# Reshaping a minibinder's interface with a DUF7344 protein

The target is a DUF7344 domain-containing protein from an unclassified Halogeometricum.

Target sequence: MTDSRPEQTSAPPSESGSALDSPPQDACYDVLADRRRRYAVESLGECQTPMAVADLADEVAAREHAAPLADVSDEERERVLISLHHLHLPKLADWEVVEYARERGNVSLTPEGERVRAFLDDVTDVLL

Starting minibinder: MTLIEFIKEIRERFRKEGSGREAYLLGMVIYDIAVELEVSLQLTDRRRRRLRALVRRAVEFFRARRAQ

The two are predicted to dock like this:
Amino acid sequence: MTDSRPEQTSAPPSESGSALDSPPQDACYDVLADRRRRYAVESLGECQTPMAVADLADEVAAREHAAPLADVSDEERERVLISLHHLHLPKLADWEVVEYARERGNVSLTPEGERVRAFLDDVTDVLL
Amino acid sequence: MTLIEFIKEIRERFRKEGSGREAYLLGMVIYDIAVELEVSLQLTDRRRRRLRALVRRAVEFFRARRAQ
């Protein structure tokens, strides 16, 4: 008899009971669901702020590729930069995780964002 | 215990305090991070306790804001 072992790549089960009105606090957890947003929060905690969004994009792109900045293509940098400006930073700002100065092109963590960053760092430390 | 089993455990434990949904959502974030880091999804007792403590602190922090 051979043992049929299912793959372990499945996502965790969805919880259907959480579909009620999303209170503002629950929406804060949703903001953490995106890998690029988590990398942005962690990068902001490692650099002096306010940080230029272009510099943040470079740090995030380097994290995504697990490679030095010099090894990240211009195309990858630009794709990250566009998504930060148009999707991720507005969402982080809506939930008061960052202060995003779109016209000046800079961003910084709020006190809320610092707490989110600390949680993410601590989780990573436990898992490694 | 697996990370999936951990998520179910903390949801149930925190449900008694009215925080089951918050704990579940934080567990989902932890799961996603573990997958991204490509670490084992099997938890020792020590890692399980540490993660539960982190979840408790996060739930308490976010609940304090909701009370405003």
């Amino acid at each position: 008899m051979t043992d049929s072992r299912p793959e372990q790549t499945s996502a965790p089960p969805s919880e259907s009971g959480s579909a009620l009105d999303s209170p503002p606090q629950d929406a804060c957890y949703d903001v953490l669901a995106d890998r690029r947003r988590r990398y942005a929060v962690e990068s902001l905690g490692e650099c002096q702020t306010p940080m230029a969004v272009a510099d943040l994009a470079d740090e995030v792109a380097a994290r995504e590729h697990a490679a030095p900045l010099a090894d990240v293509s211009d195309e990858e940098r630009e794709r990250v930069l566009i998504s930060l400006h148009h999707l991720h930073l507005p969402k982080l700002a809506d939930w008061e995780v960052v202060e995003y100065a779109r016209e000046r092109g800079n961003v910084s963590l709020t006190p809320e964002g610092e707490r989110v960053r600390a949680f993410l760092d601590d989780v990573t430390d436990v898992l490694l | 215990m697996t990370l999936i089993e951990f998520i179910k455990e903390i949801r149930e434990r925190f449900r008694k305090e009215g925080s089951g949904r918050e704990a579940y959502l934080l567990g989902m974030v932890i799961y996603d991070i573990a997958v991204e880091l490509e670490v084992s999804l099997q938890l020792t007792d020590r890692r399980r306790r540490r993660l539960r403590a982190l979840v408790r602190r996060a739930v308490e922090f976010f609940r304090a804001r909701r009370a405003q």

All structures and changes in binding described here are computed predictions, not measurements.

## The polar edges of helices 2 and 3

Round 1 makes three substitutions in the binder: D32E, L41D and R65G. With these, affinity for the target is predicted to fall sharply. In the starting design, our first baseline, binder Arg65 on helix 3 lies against target Glu112 and forms a salt bridge with it. Binder Asp32 only grazes target Ala33 and Arg38, and the binder's loop residue Leu41 has no lasting contact.

The variant cannot be placed reliably on the target, so its contacts are unknown. Glycine removes a side chain and tends to loosen helices, which may contribute, but the three effects cannot be separated.

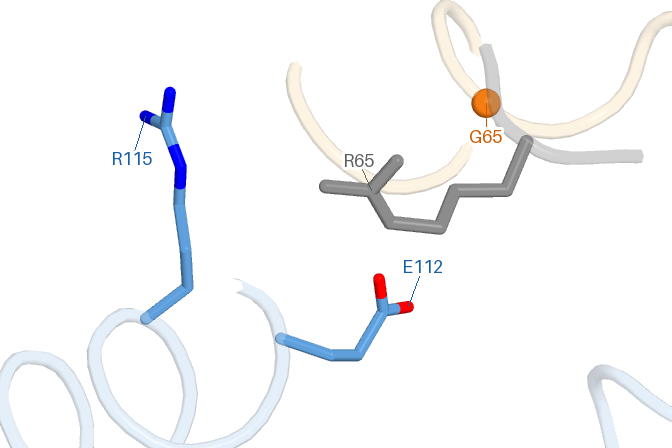
R65G, overlaid on the baseline pose near target Glu112 and Arg115, with the old side chain gray, the new one orange and target residues blue. Here and below, any dashes link polar atoms that lie close in one sampled model; the text counts only contacts that most of the models share.

In round 2, the E22Y and R47E variant is expected to bind the target far worse. Binder Glu22 just brushes target Gln25, whereas binder Arg47 rests on target Val126 and hydrogen-bonds to the backbone of target Val126 and Leu128. No dependable pose emerges. One plausible cost is that a glutamate side chain cannot donate hydrogen bonds to backbone carbonyls as arginine can.

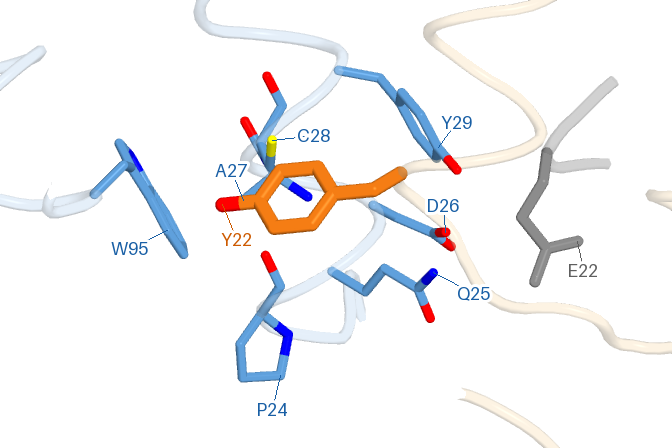
E22Y, overlaid on the baseline pose near target Gln25, Asp26 and Tyr29.

Round 3 tries L25I with E36A, and the predicted verdict is a severely impaired binder. Binder Leu25 sits against target Asp26 and Tyr29, while binder Glu36 touches target Arg35 and pairs with target Arg38. The variant's placement is uncertain, but alanine leaves these arginines without their acidic neighbor, a possible reason for the loss.

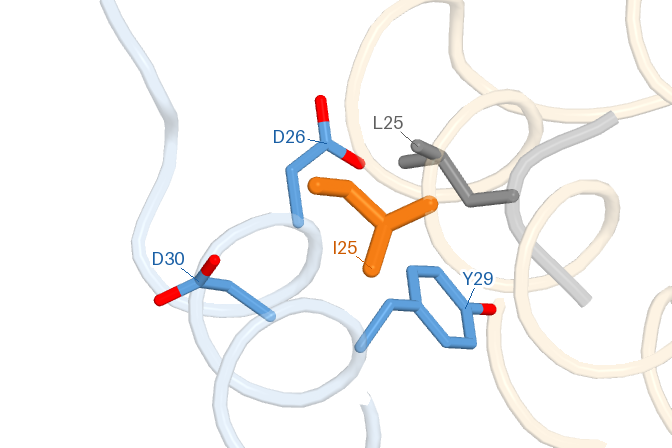
L25I, overlaid on the baseline pose beside target Asp26, Tyr29 and Asp30.

A quick pass on E22L and Y24R in round 4 points to serious harm to predicted binding. The substitutions replace binder Glu22, at the fringe near target Gln25, and binder Tyr24, which hydrogen-bonds to the backbone of target Pro13. Together they make helix 2 more positive, though without a trustworthy pose the cause stays open.

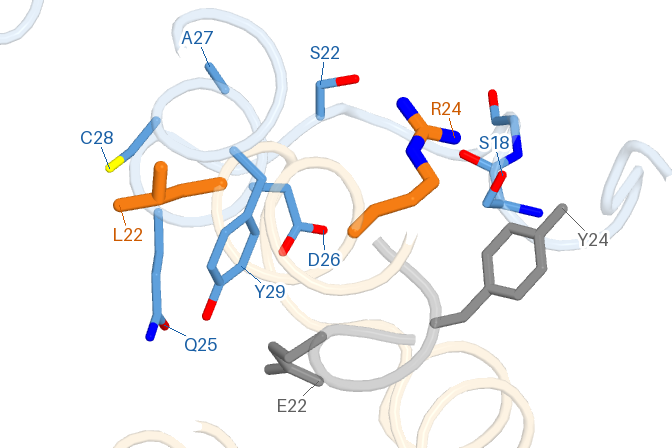
E22L and Y24R, overlaid on the baseline pose near target Ser22, Gln25 and Tyr29.

## The surfaces around target Phe119 and Cys28

With D32Q and L54W in round 5, modelled affinity drops steeply. Binder Asp32 makes only glancing contact, but binder Leu54 nestles against Phe119, Asp122 and Val123 on the target's last helix. Tryptophan may fit this spot poorly, although no convincing pose shows how. The starting design remains the baseline.

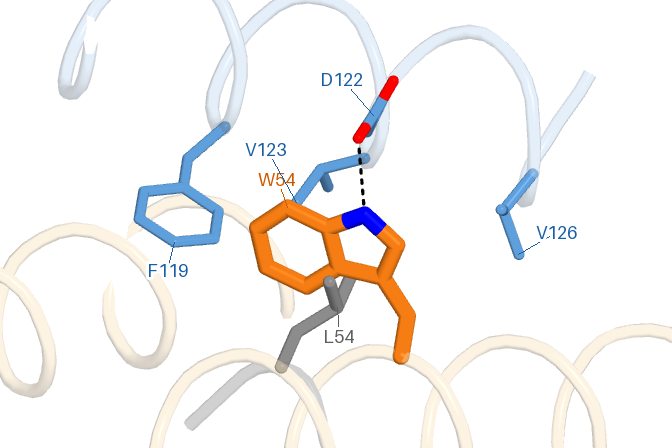
L54W with target Phe119, Asp122, Val123 and Val126.

In round 6, the L25E, M28L and F61W variant is predicted to bind the target better. Binder Phe61 lay against target Glu112 and Arg115; Trp61 keeps both and also reaches target Cys28 and Val116. Binder Glu25 retains the contact with target Tyr29 but gives up target Asp26. Binder Met28 skimmed target Pro13, and Leu28 has no stable partner. Elsewhere, binder Arg65 loses its salt bridge to target Glu112, so that pairing appears dispensable.

The larger indole ring plausibly helps by covering more nonpolar surface, but the credit belongs to the set. All three substitutions enter the baseline.

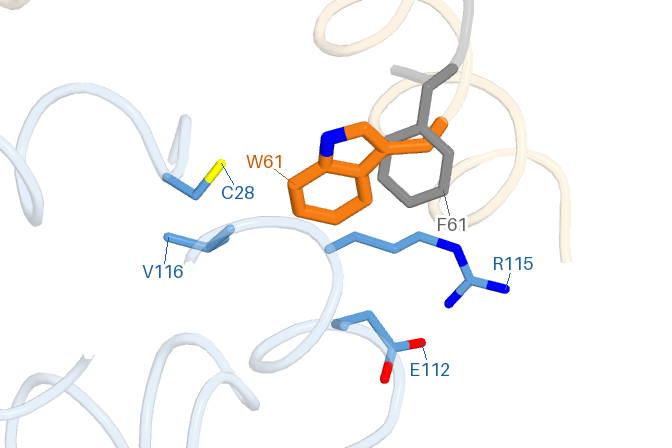
F61W with target Cys28, Glu112, Arg115 and Val116.

Round 7 brings L28V, L37S and L54F, with a computed verdict of weaker binding. Binder Val28 picks up target Pro12, and binder Phe54 adds target Val126 to the contacts leucine had. However, binder Leu37 covered target Thr124, Leu127 and Leu128, and Ser37 scarcely reaches the last of these. Uncovering that largely hydrophobic patch may outweigh the new contacts.

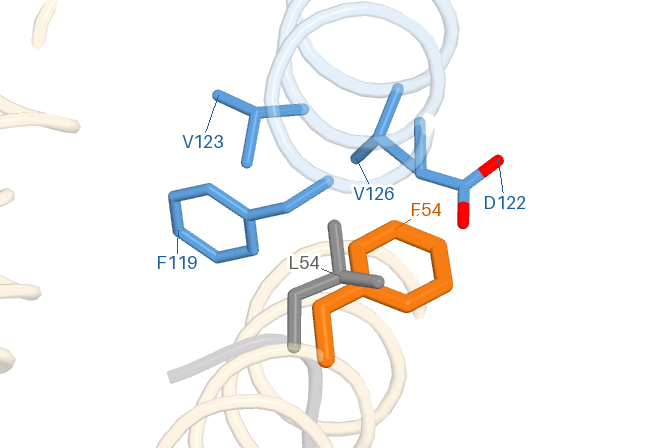
L54F with target Phe119, Asp122, Val123 and Val126.

In round 8, L28V with L54M seems to hurt predicted binding badly. Binder Leu28 has no regular contact to lose, while binder Leu54 sits against target Phe119 and Val123. Flexible methionine may fill that space less well, but the variant has no reliable pose and valine could also be responsible.

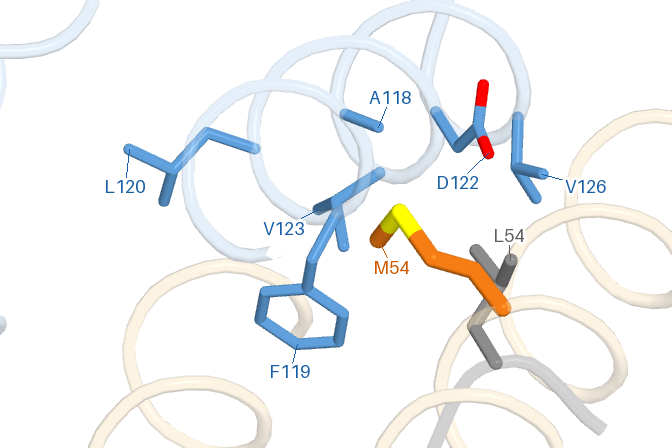
L54M, overlaid on the baseline pose near target Phe119, Asp122 and Val123.

## The rim near target Asp26 and the hydrophobic center

Given R21W and R66Y in round 9, affinity is expected to decrease greatly. In this baseline, binder Arg21 has no persistent contact, and binder Arg66 forms a salt bridge with target Asp26. The variant finds no clear placement. Trading two positive charges for aromatic rings may suit this acidic target poorly.

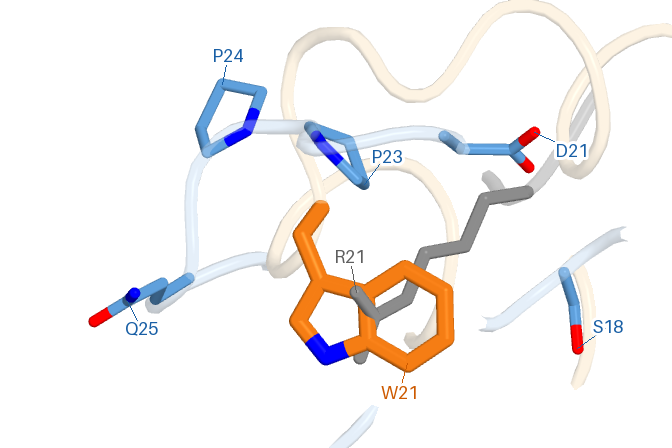
R21W, overlaid on the baseline pose near target Asp21, Pro24 and Gln25.

The D32E and L51M variant of round 10 is predicted to bind much worse. Binder Asp32 lightly touches target Ala33 and Arg38, and binder Leu51 leans on target Val126. Both substitutions preserve chemical character, yet no credible pose results. The old contacts do not explain so large a loss.

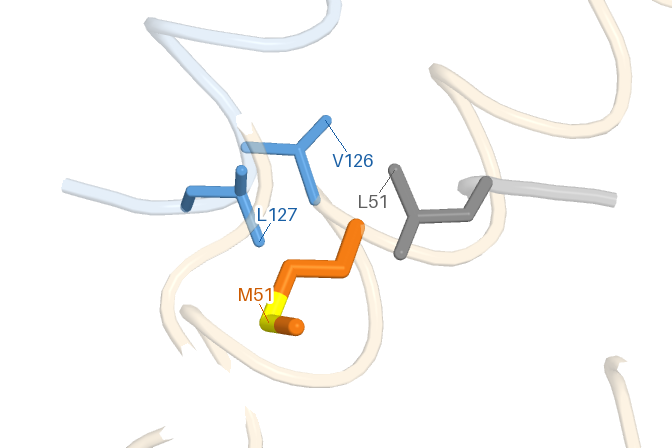
L51M, overlaid on the baseline pose beside target Val126 and Leu127.

For L26V and D32F in round 11, the modelled verdict is a greatly impaired binder. Binder Leu26 presses on target Phe119 in the baseline. In the variant the pose shifts, and neither Val26 nor Phe32 of the binder holds a steady contact. Valine may be too short to reach the target's ring, while phenylalanine puts a nonpolar group where an acid lay near target Arg38.

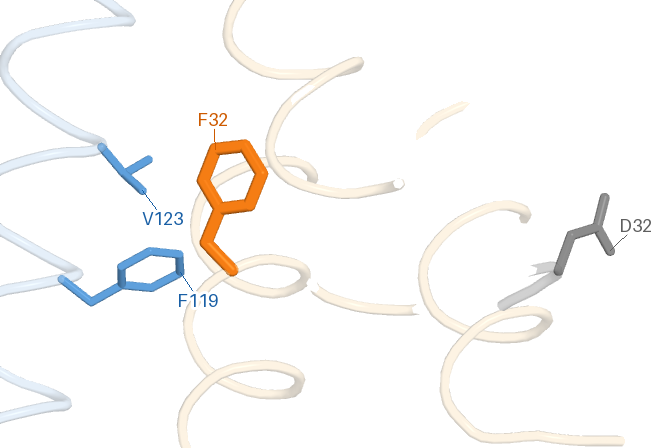
D32F, with the baseline binder overlaid on the variant's pose and target Phe119 and Val123 drawn.

A look at I30V and R65K in round 12 suggests heavy damage to predicted binding. Binder Ile30 contacts target Phe119 and Val123, and binder Arg65 now pairs with target Glu96 while touching target Glu112. The new contacts cannot be assigned. Valine trims a carbon from the hydrophobic center, and lysine keeps the charge but loses arginine's broad hydrogen-bonding group; either could matter.

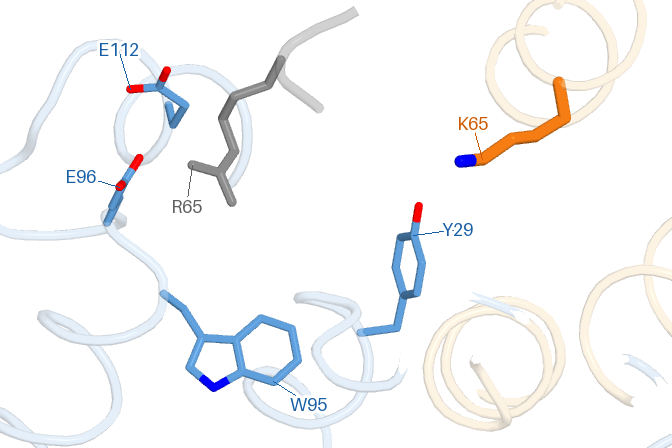
R65K, overlaid on the baseline pose near target Trp95, Glu96 and Glu112.

## The two ends of helix 3

With E22Q, R50K and R66W in round 13, affinity is expected to fall a long way. Binder Glu22 has no consistent partner, binder Arg50 lies along target Val126, and binder Arg66 pairs with target Asp26. Tryptophan cannot keep that salt bridge, but with three changes and no settled pose, the cause is unresolved.

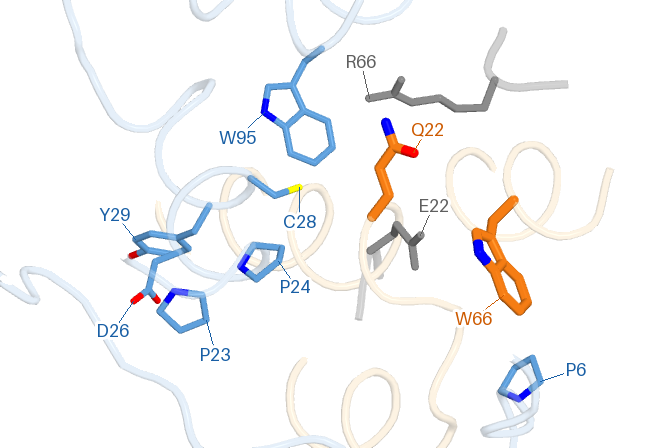
E22Q and R66W with target Pro24, Asp26, Tyr29 and Trp95.

In round 14, the R47Q and F62L variant is predicted to bind the target more tightly. Binder Gln47 preserves both the packing against target Val126 and the hydrogen bond to its backbone. Unlike the glutamate of round 2, glutamine is a donor, which suggests that hydrogen bonding matters more here than positive charge.

Binder Phe62 touched target Ala27 and Cys28, whereas Leu62 meets target Cys28 and Trp95. Binder Trp61 now reaches that tryptophan too. New hydrogen bonds also link binder Glu25 to the backbone of target Cys28, and binder Asp32 to target Tyr29. The smaller leucine may let the surfaces settle together, though neither substitution is tested alone. Both join the baseline.

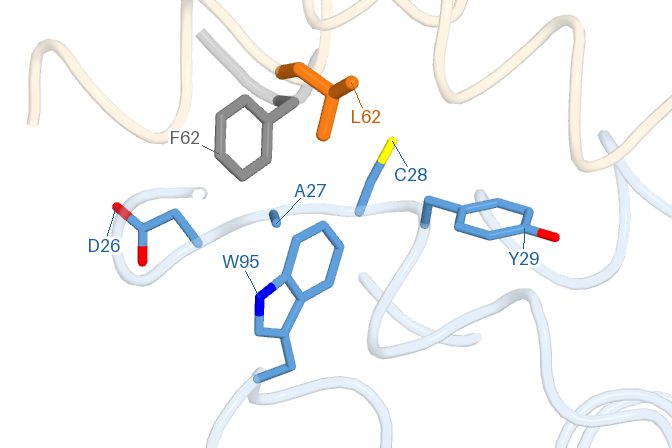
F62L with target Ala27, Cys28, Tyr29 and Trp95.

## Polar contacts flanking the center

Round 15 combines R11Y, Y31R and L54I, and the predicted verdict is a far weaker binder. Binder Arg11 on helix 1 forms a salt bridge with target Glu15, which tyrosine cannot replace. Binder Tyr31 has no stable contact, while binder Leu54 still meets target Phe119, Asp122 and Val123. Isoleucine branches closer to the backbone and may fit differently there, but the variant's pose is too uncertain to tell.

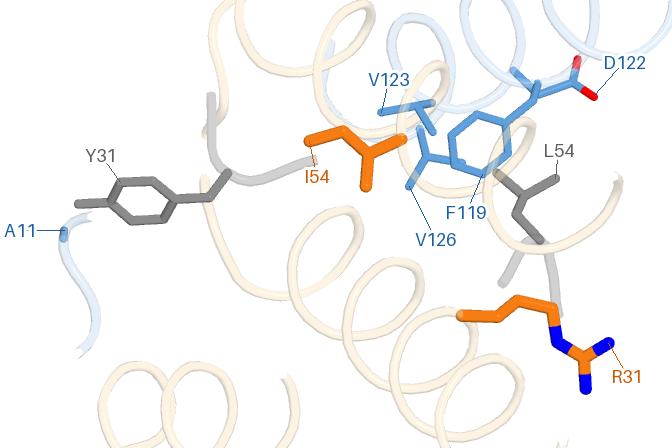
L54I and Y31R, overlaid on the baseline pose with target Ala11, Phe119 and Val123.

A pass over R11W, E25L and W61H in round 16 points to a large loss in computed binding. Besides the salt bridge from binder Arg11, the baseline has hydrogen bonds from binder Glu25 to the backbone of target Cys28 and Tyr29. Binder Trp61 spans target Trp95, Glu112, Arg115 and Val116, and hydrogen-bonds to that glutamate. No firm pose remains. Leucine's side chain cannot hydrogen-bond and histidine covers less area, so several anchors may weaken together.

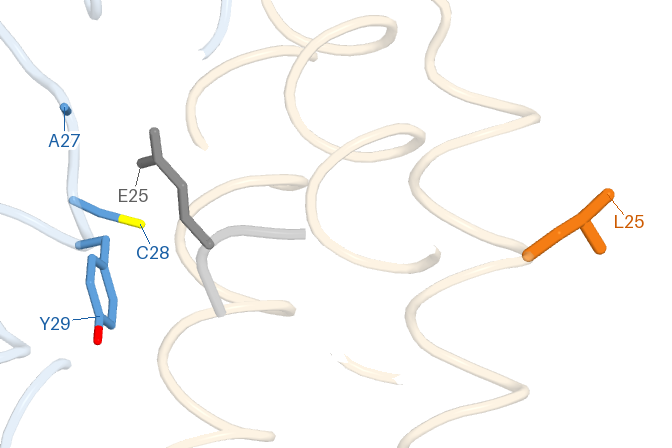
E25L, overlaid on the baseline pose beside target Ala27, Cys28 and Tyr29.

With E36D, L54I and R66A in round 17, affinity is predicted to decline sharply. Binder Glu36 now forms a salt bridge with target Arg35 and a hydrogen bond with target Tyr39, while binder Arg66 no longer has a regular partner. The variant cannot be positioned with confidence. Aspartate may be too short to serve both target residues, and isoleucine may again disturb the packing near target Phe119.

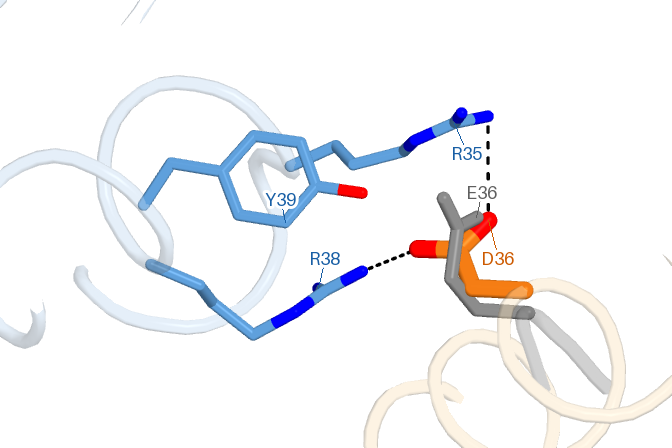
E36D with target Arg35, Arg38 and Tyr39.

## The whole interface

The best design overall comes from round 14 and carries L25E, M28L, R47Q, F61W and F62L. It is predicted to bind better than the starting design, and its interface is modelled with confidence.

Final minibinder: MTLIEFIKEIRERFRKEGSGREAYELGLVIYDIAVELEVSLQLTDRQRRRLRALVRRAVEWLRARRAQ

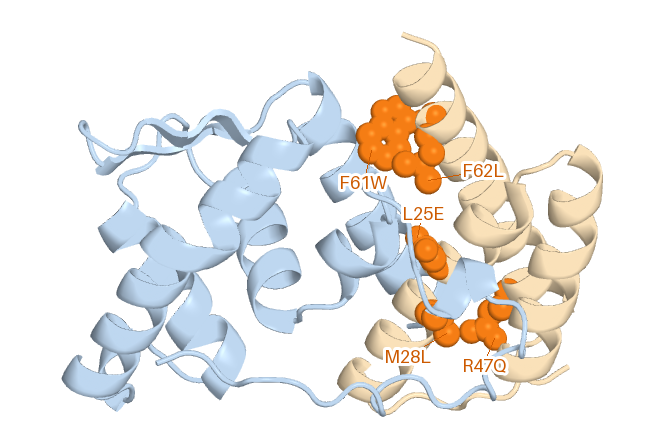
The final complex, with the target pale blue, the binder pale orange and the side chains that differ from the start as orange spheres.

The predictions favor a mostly aliphatic face against the target's last helix. Binder Leu26, Ile30, Ile33, Leu54 and Ala58 gather around target Phe119 and Val123, while binder Ala34, Leu37 and Leu51 cover target Val126 through Leu128. Near target Cys28 and Trp95, the favored pairing is a large aromatic at binder position 61 with leucine at 62.

Around this center, the models prefer polar side chains of suitable reach: binder Glu25 for the backbone of target Cys28 and Tyr29, binder Asp32 for that same tyrosine, and binder Glu36 for target Arg35 and Tyr39. A hydrogen-bond donor at binder position 47 suits the backbone of target Val126. Binder Arg11 and Arg57 pair with target Glu15 and Asp122, respectively, and binder Arg65 holds the backbone of target Trp95.

The predictions argue against shrinking binder Leu26, Ile30, Leu37 or Glu36, and against exchanging the binder's rim arginines for aromatics. Every variant that replaces binder Glu22, Asp32 or Leu54 also fares worse, even when the replacement is chemically similar. Because the substitutions always come in groups, each of these preferences is an inference from combinations.